Researcher: The target is a transcriptional regulator from Methylococcales, perhaps just one domain of it. Target sequence: METLIPVSNDILDHYTKLCESVPLYPLHSEQDYDKAVVILNYLLDAGGANENHPLARLVDALGVFIGEYETHHEYLQ
The starting binder is a minibinder of 75 residues. Starting sequence: MRKFSKEEIERIAEEAIRIYDEGGDKGGYREAKRFVRRILGRNLEAARLLLEVAKELGNNRLIFAAKSIVKELEN

Here is the predicted structure of the unmutated complex.
Amino acid sequence: METLIPVSNDILDHYTKLCESVPLYPLHSEQDYDKAVVILNYLLDAGGANENHPLARLVDALGVFIGEYETHHEYLQ
Amino acid sequence: MRKFSKEEIERIAEEAIRIYDEGGDKGGYREAKRFVRRILGRNLEAARLLLEVAKELGNNRLIFAAKSIVKELEN
């Protein structure tokens, strides 16, 4: 059980620190969205568009939140 | 559904890249996707060809934008 779903202070610490740079959570404003796109572009330029690059899954995860925001706002205009 | 030649998709890709470049560090992603969606509509085959062309051009930002559009149309 413990090896399948590890809940520890390390997870909280790593997630908190990562989120200082990469907004891996729902976006709620145009400002949030614009900042997320800046980070997306940075990660892509660093090589994250390549499926084999270590950043590829981070790029995909950030893209989920960006896409969710766009879906909500593109159809509301 | 409209068929797109590879040459037509190449021109669309080039314009999308220009939109990205005009956006600088911050921008172009939303605008490039809107441009592509407007031209391609819900044509999944064309979107997949755009992704193929983006990979051939080696444009990381367009590759991701095209992947996003393909995923959107597959669902």
Every structure and every verdict on binding here comes from computation; none of it is measured.

Researcher: The first mutant is R37H, in the binder's helix 2. What does the arginine do before the change, and what follows?

Modeller: R37 has no lasting contact with the target in the starting design. With histidine there, predicted binding is weaker, so the start remains the incumbent. H37 only grazes the target's L76. That contact is too slight to account for the drop, and the contacts offer no other explanation.

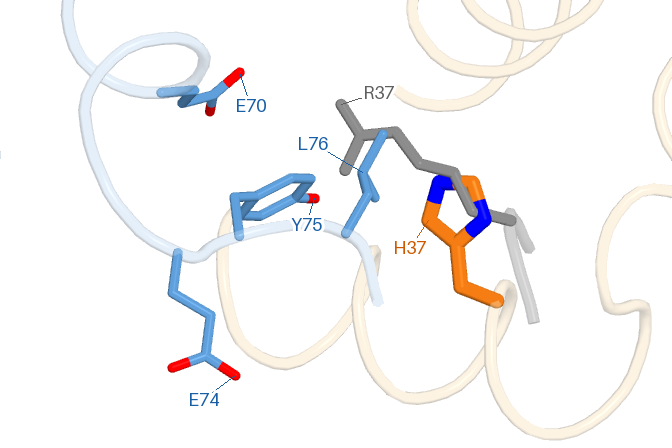
Close-up of R37H, with the old side chain in gray, the new one in orange and the target's E70, E74, Y75 and L76 in blue. The close-ups each come from a single predicted structure, whose polar contacts are dashed; a bond that most other predictions lack is treated as absent in the text.

Researcher: Next is R34M, also in helix 2, which trades a charged side chain for an uncharged, greasy one. What does R34 touch?

Modeller: Very little: it comes only marginally close to the target's E74. Predicted affinity is essentially unchanged, and the incumbent stays. M34 finds no stable partner on the target. Since the arginine has so little contact to begin with, there is probably not much to lose.

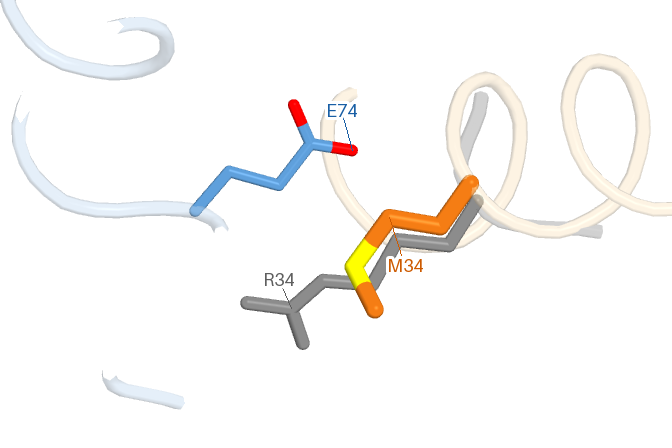
Close-up of R34M near the target's E74.

Researcher: R30M puts the same uncharged side chain elsewhere in helix 2. What is R30 doing for the incumbent?

Modeller: Two things. It forms a salt bridge with the target's E30 and lies against the target's Y33. The mutant is inferior by the score, and R30 is kept. The model cannot settle where the M30 side chain goes. A likely reason for the loss is charge: methionine has none, so it cannot pair with the acidic E30.

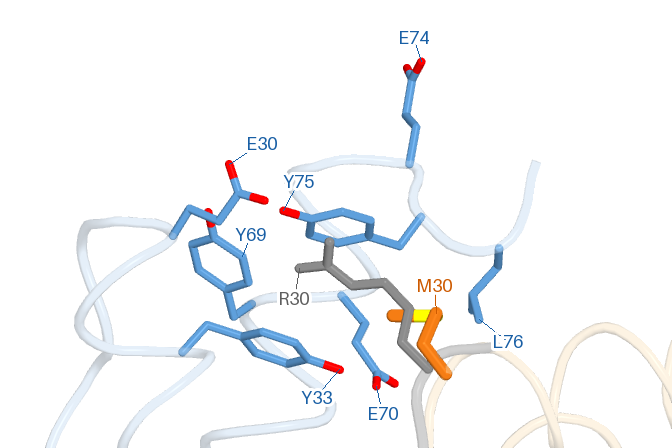
Close-up of R30M, with the target's E30, Y33, Y69, E70, E74, Y75 and L76.

Researcher: Now the loop before helix 2. K26D replaces a positive side chain with a shorter, negative one. What does K26 contact?

Modeller: K26 rests against the target's V38. After the substitution predicted affinity falls, and the incumbent is unchanged. The position of D26 is uncertain in the model, so the V38 contact is no longer reliably there. Aspartate is both shorter and opposite in charge, and either difference may contribute.

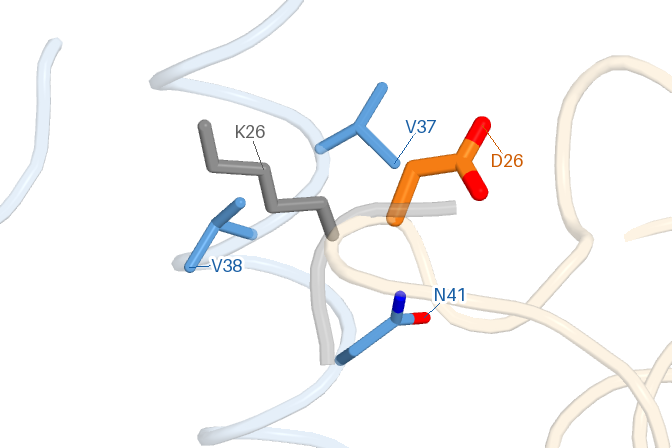
Close-up of K26D near the target's V37, V38 and N41.

Researcher: R61Q moves to helix 4. Glutamine is still polar but carries no charge. What is at stake?

Modeller: R61 packs against the target's N41 and makes a salt bridge with its D45. Even so, the mutant comes out level with the incumbent, which is retained. Q61 has only faint contact with the target's N41, L44 and D45. Elsewhere, the binder's K26 now packs on the target's D34 and forms a salt bridge with it. That new ionic pair may offset the lost one, though this is an inference.

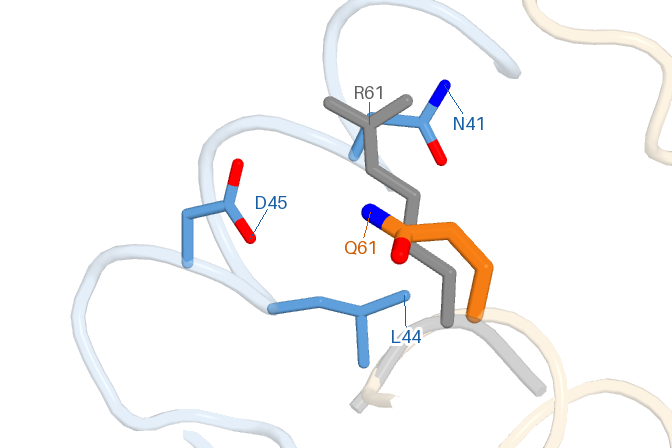
Close-up of R61Q, with the target's N41, L44 and D45.

Researcher: Back to the loop for K26M. Methionine is long like lysine but uncharged. Does that matter, given that K26 sits against the target's V38?

Modeller: It appears to. Predicted binding is weaker, and K26 remains in the incumbent. M26 still packs on V38, so losing that contact is not the explanation. What the substitution removes is the positive charge, which probably suits a surface with acidic residues such as D34 nearby.

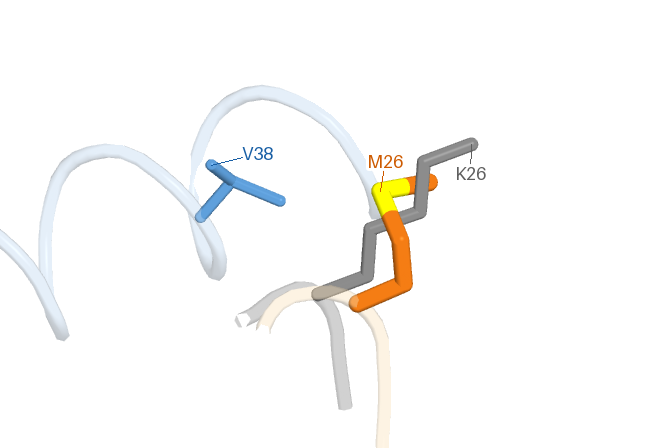
Close-up of K26M against the target's V38.

Researcher: Y29A cuts a large aromatic side chain in helix 2 down to a single methyl group. Which contacts does Y29 make?

Modeller: It packs on the target's V37 and L40, both hydrophobic. The score hardly separates the mutant from the incumbent, so the tyrosine stays. A29 keeps no more than a light touch on V37. By size alone one would expect a cost, and the contacts do not show why none appears.

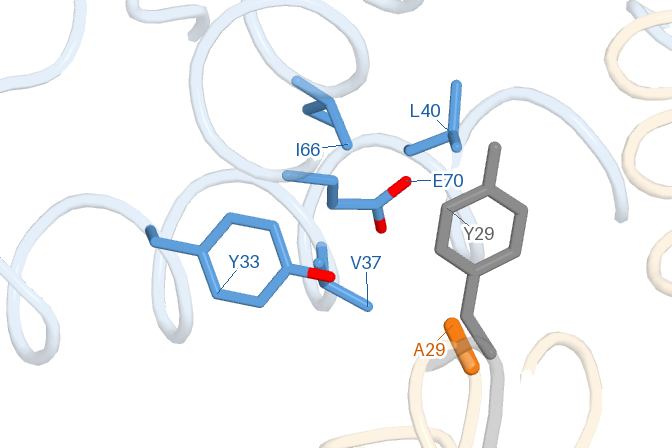
Close-up of Y29A, with the target's Y33, V37, L40, I66 and E70.

Researcher: A65V adds a little bulk in helix 4. Does A65 meet the target at all?

Modeller: Not in any stable way. The mutant is superior by the score, and it becomes the incumbent, so V65 is carried forward. V65 does not touch the target either; the differences lie elsewhere. The binder's Y20 now packs on the target's N41 and hydrogen-bonds to it, while K26 shifts from the target's V38 to its D34. The benefit is presumably indirect, perhaps through these shifts, but the contacts do not establish how.

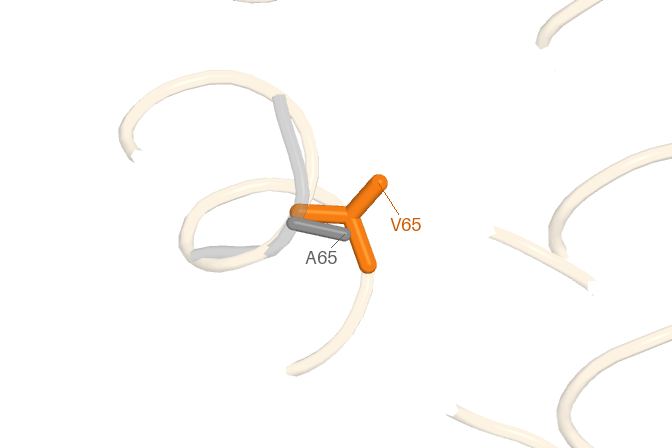
Close-up of A65V, where no target residue is close enough to be drawn.

Researcher: On top of A65V comes I19V, in helix 1. This one trims a hydrophobic side chain slightly. What does I19 contact?

Modeller: Nothing lasting on the target. Predicted affinity rises again, and the mutant carrying both V65 and V19 is the new incumbent. V19 makes no direct contact either. The one gain seen at the interface is that the binder's R61 now packs on the target's L44. An indirect effect is plausible, but that single contact cannot be shown to cause the improvement.

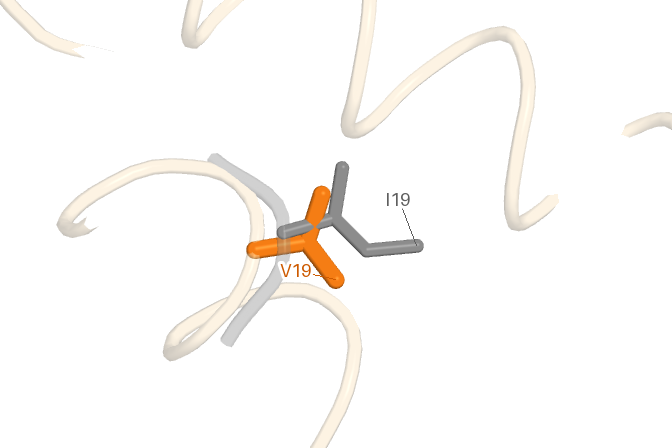
Close-up of I19V, where no target residue is close enough to be drawn.

Researcher: E14R reverses a charge, also in helix 1. Is E14 near the target?

Modeller: It has no stable contact there. Predicted binding holds steady, and the incumbent is not replaced. R14 does not reach the target in any lasting way. Away from the interface, a reversed charge probably has little to act on.

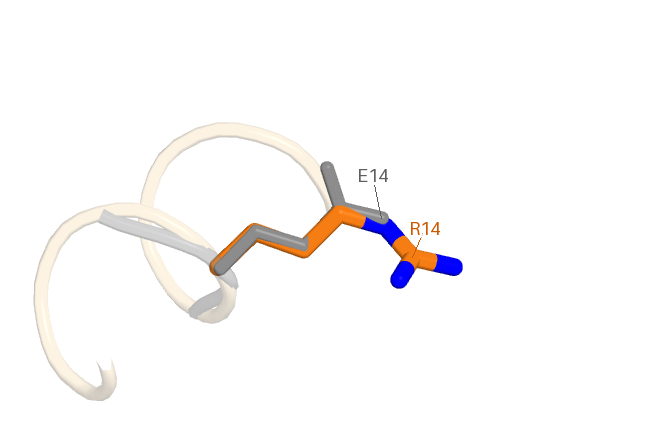
Close-up of E14R, where no target residue is close enough to be drawn.

Researcher: F64Y adds a hydroxyl group to an aromatic ring in helix 4. What surrounds F64?

Modeller: A hydrophobic patch of the target: L40, L44 and V59. The substitution makes no real difference to predicted affinity, and F64 stays. Y64 packs on the same three residues, although the binder's R61 loses its contact with the target's L44. The two side chains are both aromatic and close in size, which likely explains why the swap is tolerated.

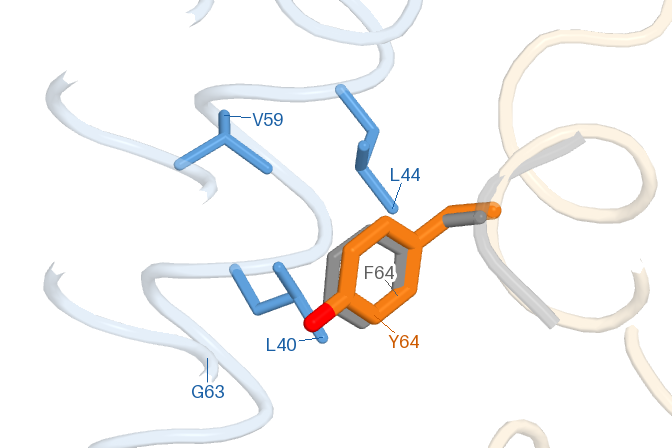
Close-up of F64Y, with the target's L40, L44, V59 and G63.

Researcher: R61K revisits position 61, this time keeping the positive charge. What does R61 hold in the current incumbent?

Modeller: It packs on the target's N41 and L44 and forms a salt bridge with D45. The lysine mutant is inferior by the score, so arginine is kept. Yet K61 has all the same contacts, including the salt bridge, and the binder's K26 also comes to pack on the target's V38. A positive charge is therefore not the whole story at this position, and the contacts leave arginine's advantage unexplained.

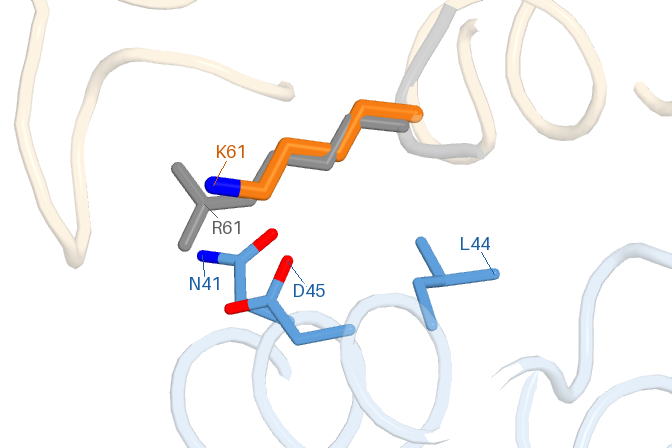
Close-up of R61K, with the target's N41, L44 and D45.

Researcher: N60F, next door in helix 4, exchanges a small polar side chain for a large aromatic one. What does N60 do?

Modeller: Its side chain hydrogen-bonds to the backbone of the target's L44, and it packs on L44 and A49. With phenylalanine, predicted binding is far weaker, and the incumbent keeps N60. F60 still packs on A49, but the hydrogen bond is gone. The binder's R61 also loses its packing on the target's N41 and L44, and the binder's I63 comes away from A49. Phenylalanine's side chain cannot hydrogen-bond as asparagine's does, and its bulk may disturb the neighbours.

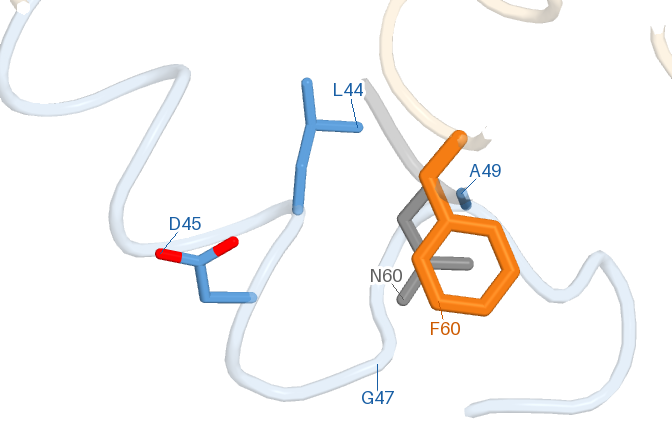
Close-up of N60F, with the target's L44, D45, G47 and A49.

Researcher: R37L returns to position 37 with a hydrophobic side chain. Has R37 gained a partner by now?

Modeller: Yes, in this incumbent it packs on the target's L76. Replacing it leaves the prediction about where it was, and R37 is retained. L37 has no stable contact with the target, so the L76 contact seems to contribute little. The histidine mutant's weaker result therefore cannot be put down simply to losing the arginine's charge.

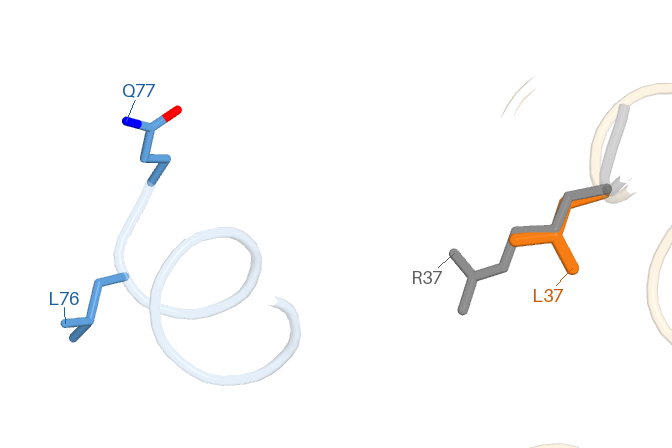
Close-up of R37L near the target's L76 and Q77.

Researcher: R30S tests position 30 again, with a side chain that is short and uncharged. What does R30 contact now?

Modeller: It forms salt bridges with the target's E30 and D34 and packs on Y75. The mutant's predicted affinity falls steeply, and R30 stays. S30 makes only slight contact with the target's Y33 and E70, and the binder's R61 no longer packs on L44. Serine can neither pair with the acids nor extend as far as arginine, which fits the large loss.

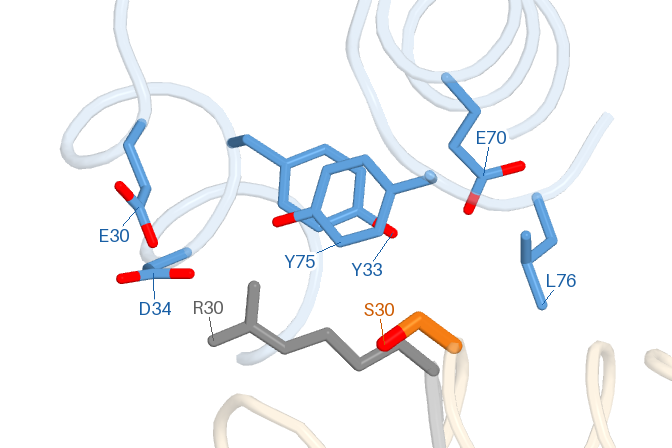
Close-up of R30S, with the target's E30, Y33, D34, E70, Y75 and L76.

Researcher: Y20W swaps one aromatic side chain for a bigger one in helix 1. What is Y20's role?

Modeller: It packs on the target's N41 and hydrogen-bonds to it. The tryptophan mutant is inferior by a wide margin, and the incumbent holds. W20 packs on the target's L44 instead, without the hydrogen bond. In addition, the binder's R61 loses its packing on N41 and L44, and K67 loses its hydrogen bond to the backbone of A49. Tryptophan's greater size probably crowds this spot.

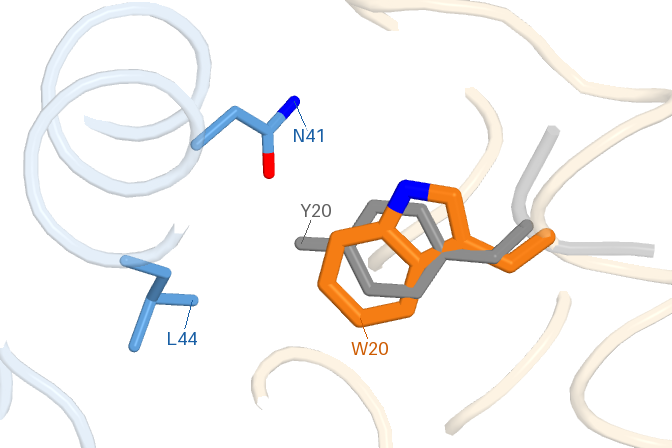
Close-up of Y20W, with the target's N41 and L44.

Researcher: R61S puts a short, uncharged side chain at position 61. The arginine there packs on the target's N41 and L44 and pairs with D45. What becomes of that?

Modeller: Predicted binding is much weaker, and R61 remains. The model gives no dependable placement for S61, so none of those contacts can be counted on. Serine is too small to replace arginine's reach and has no charge to offer D45.

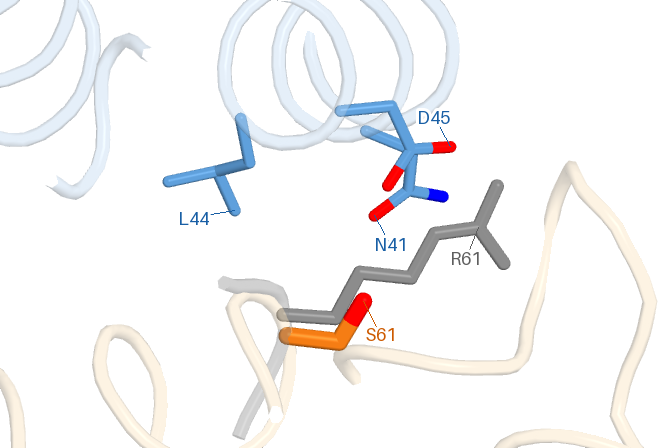
Close-up of R61S, with the target's N41, L44 and D45.

Researcher: S68V turns a small polar side chain in helix 4 into a hydrophobic one. Does S68 touch the target?

Modeller: It has no stable contact. The substitution raises predicted affinity, and the mutant becomes the incumbent, with V68 joining V65 and V19. V68 does not contact the target either. One change does appear at the interface: the binder's E72 no longer sits close to the target's E70, which has the same negative charge. Relief of that repulsion may help, though the link is an inference.

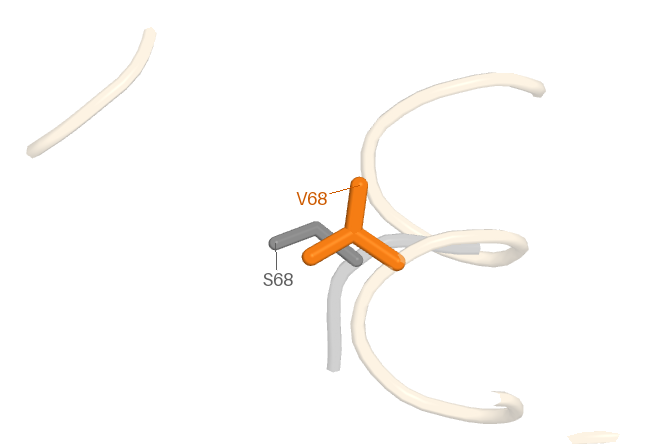
Close-up of S68V, where no target residue is close enough to be drawn.

Researcher: Which design is the overall best, and how does it compare with the start?

Modeller: It is this incumbent, the starting design plus I19V, A65V and S68V. Its predicted binding is far stronger than the start's, and its interface is modelled with confidence. Whether it binds in reality is unknown.
Final sequence: MRKFSKEEIERIAEEAIRVYDEGGDKGGYREAKRFVRRILGRNLEAARLLLEVAKELGNNRLIFVAKVIVKELEN

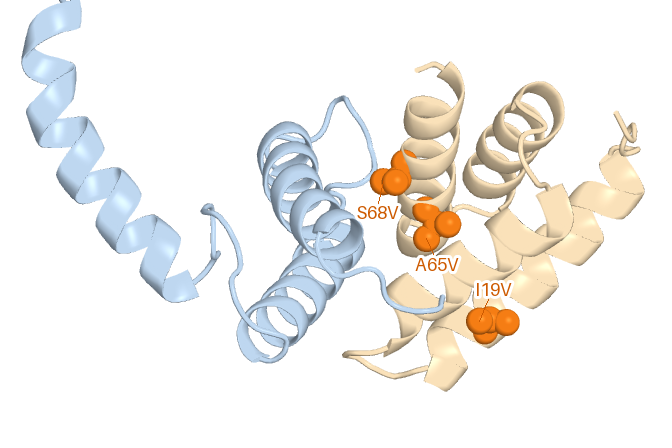
The whole final complex, with the target in pale blue, the binder in pale orange and the side chains that differ from the start as orange spheres.

Researcher: What, then, does this target want from a binder?

Modeller: The predictions favor positive side chains facing its acidic residues. At position 30, arginine pairs with the target's E30, and both uncharged replacements are weaker, serine severely so. At position 26, lysine is preferred to aspartate and to methionine, even though methionine keeps the contact with V38. K33 pairs with the target's E70 in the final model, but no substitution tests it.

Position 61 favors arginine, with some nuance. Lysine is weaker despite the same contacts and serine is far weaker, while glutamine draws level in the starting design, where K26 gains a salt bridge of its own. A long polar side chain seems to be needed, and charge alone does not settle the matter.

Two positions call for a close fit. Position 60 wants a small polar side chain that can hydrogen-bond to the backbone of L44, and position 20 wants tyrosine beside N41. Larger aromatics at either place are best avoided.

The target's hydrophobic patch of L40, L44 and V59 accepts an aromatic side chain at position 64, either phenylalanine or tyrosine. Y29 packs close by, on V37, L40 and I66, yet alanine costs nothing noticeable there, so a contact in the model is no proof of importance. Position 37 tolerates leucine but not histidine, for reasons the contacts do not reveal.

Finally, the gains all come from valines that never touch the target, at positions 19, 65 and 68. Each is tested singly against the incumbent of its moment, so each earns its own credit, though the mechanism remains uncertain. The predictions favor keeping the charged and polar contacts in place and looking for improvements behind the interface as well as in it.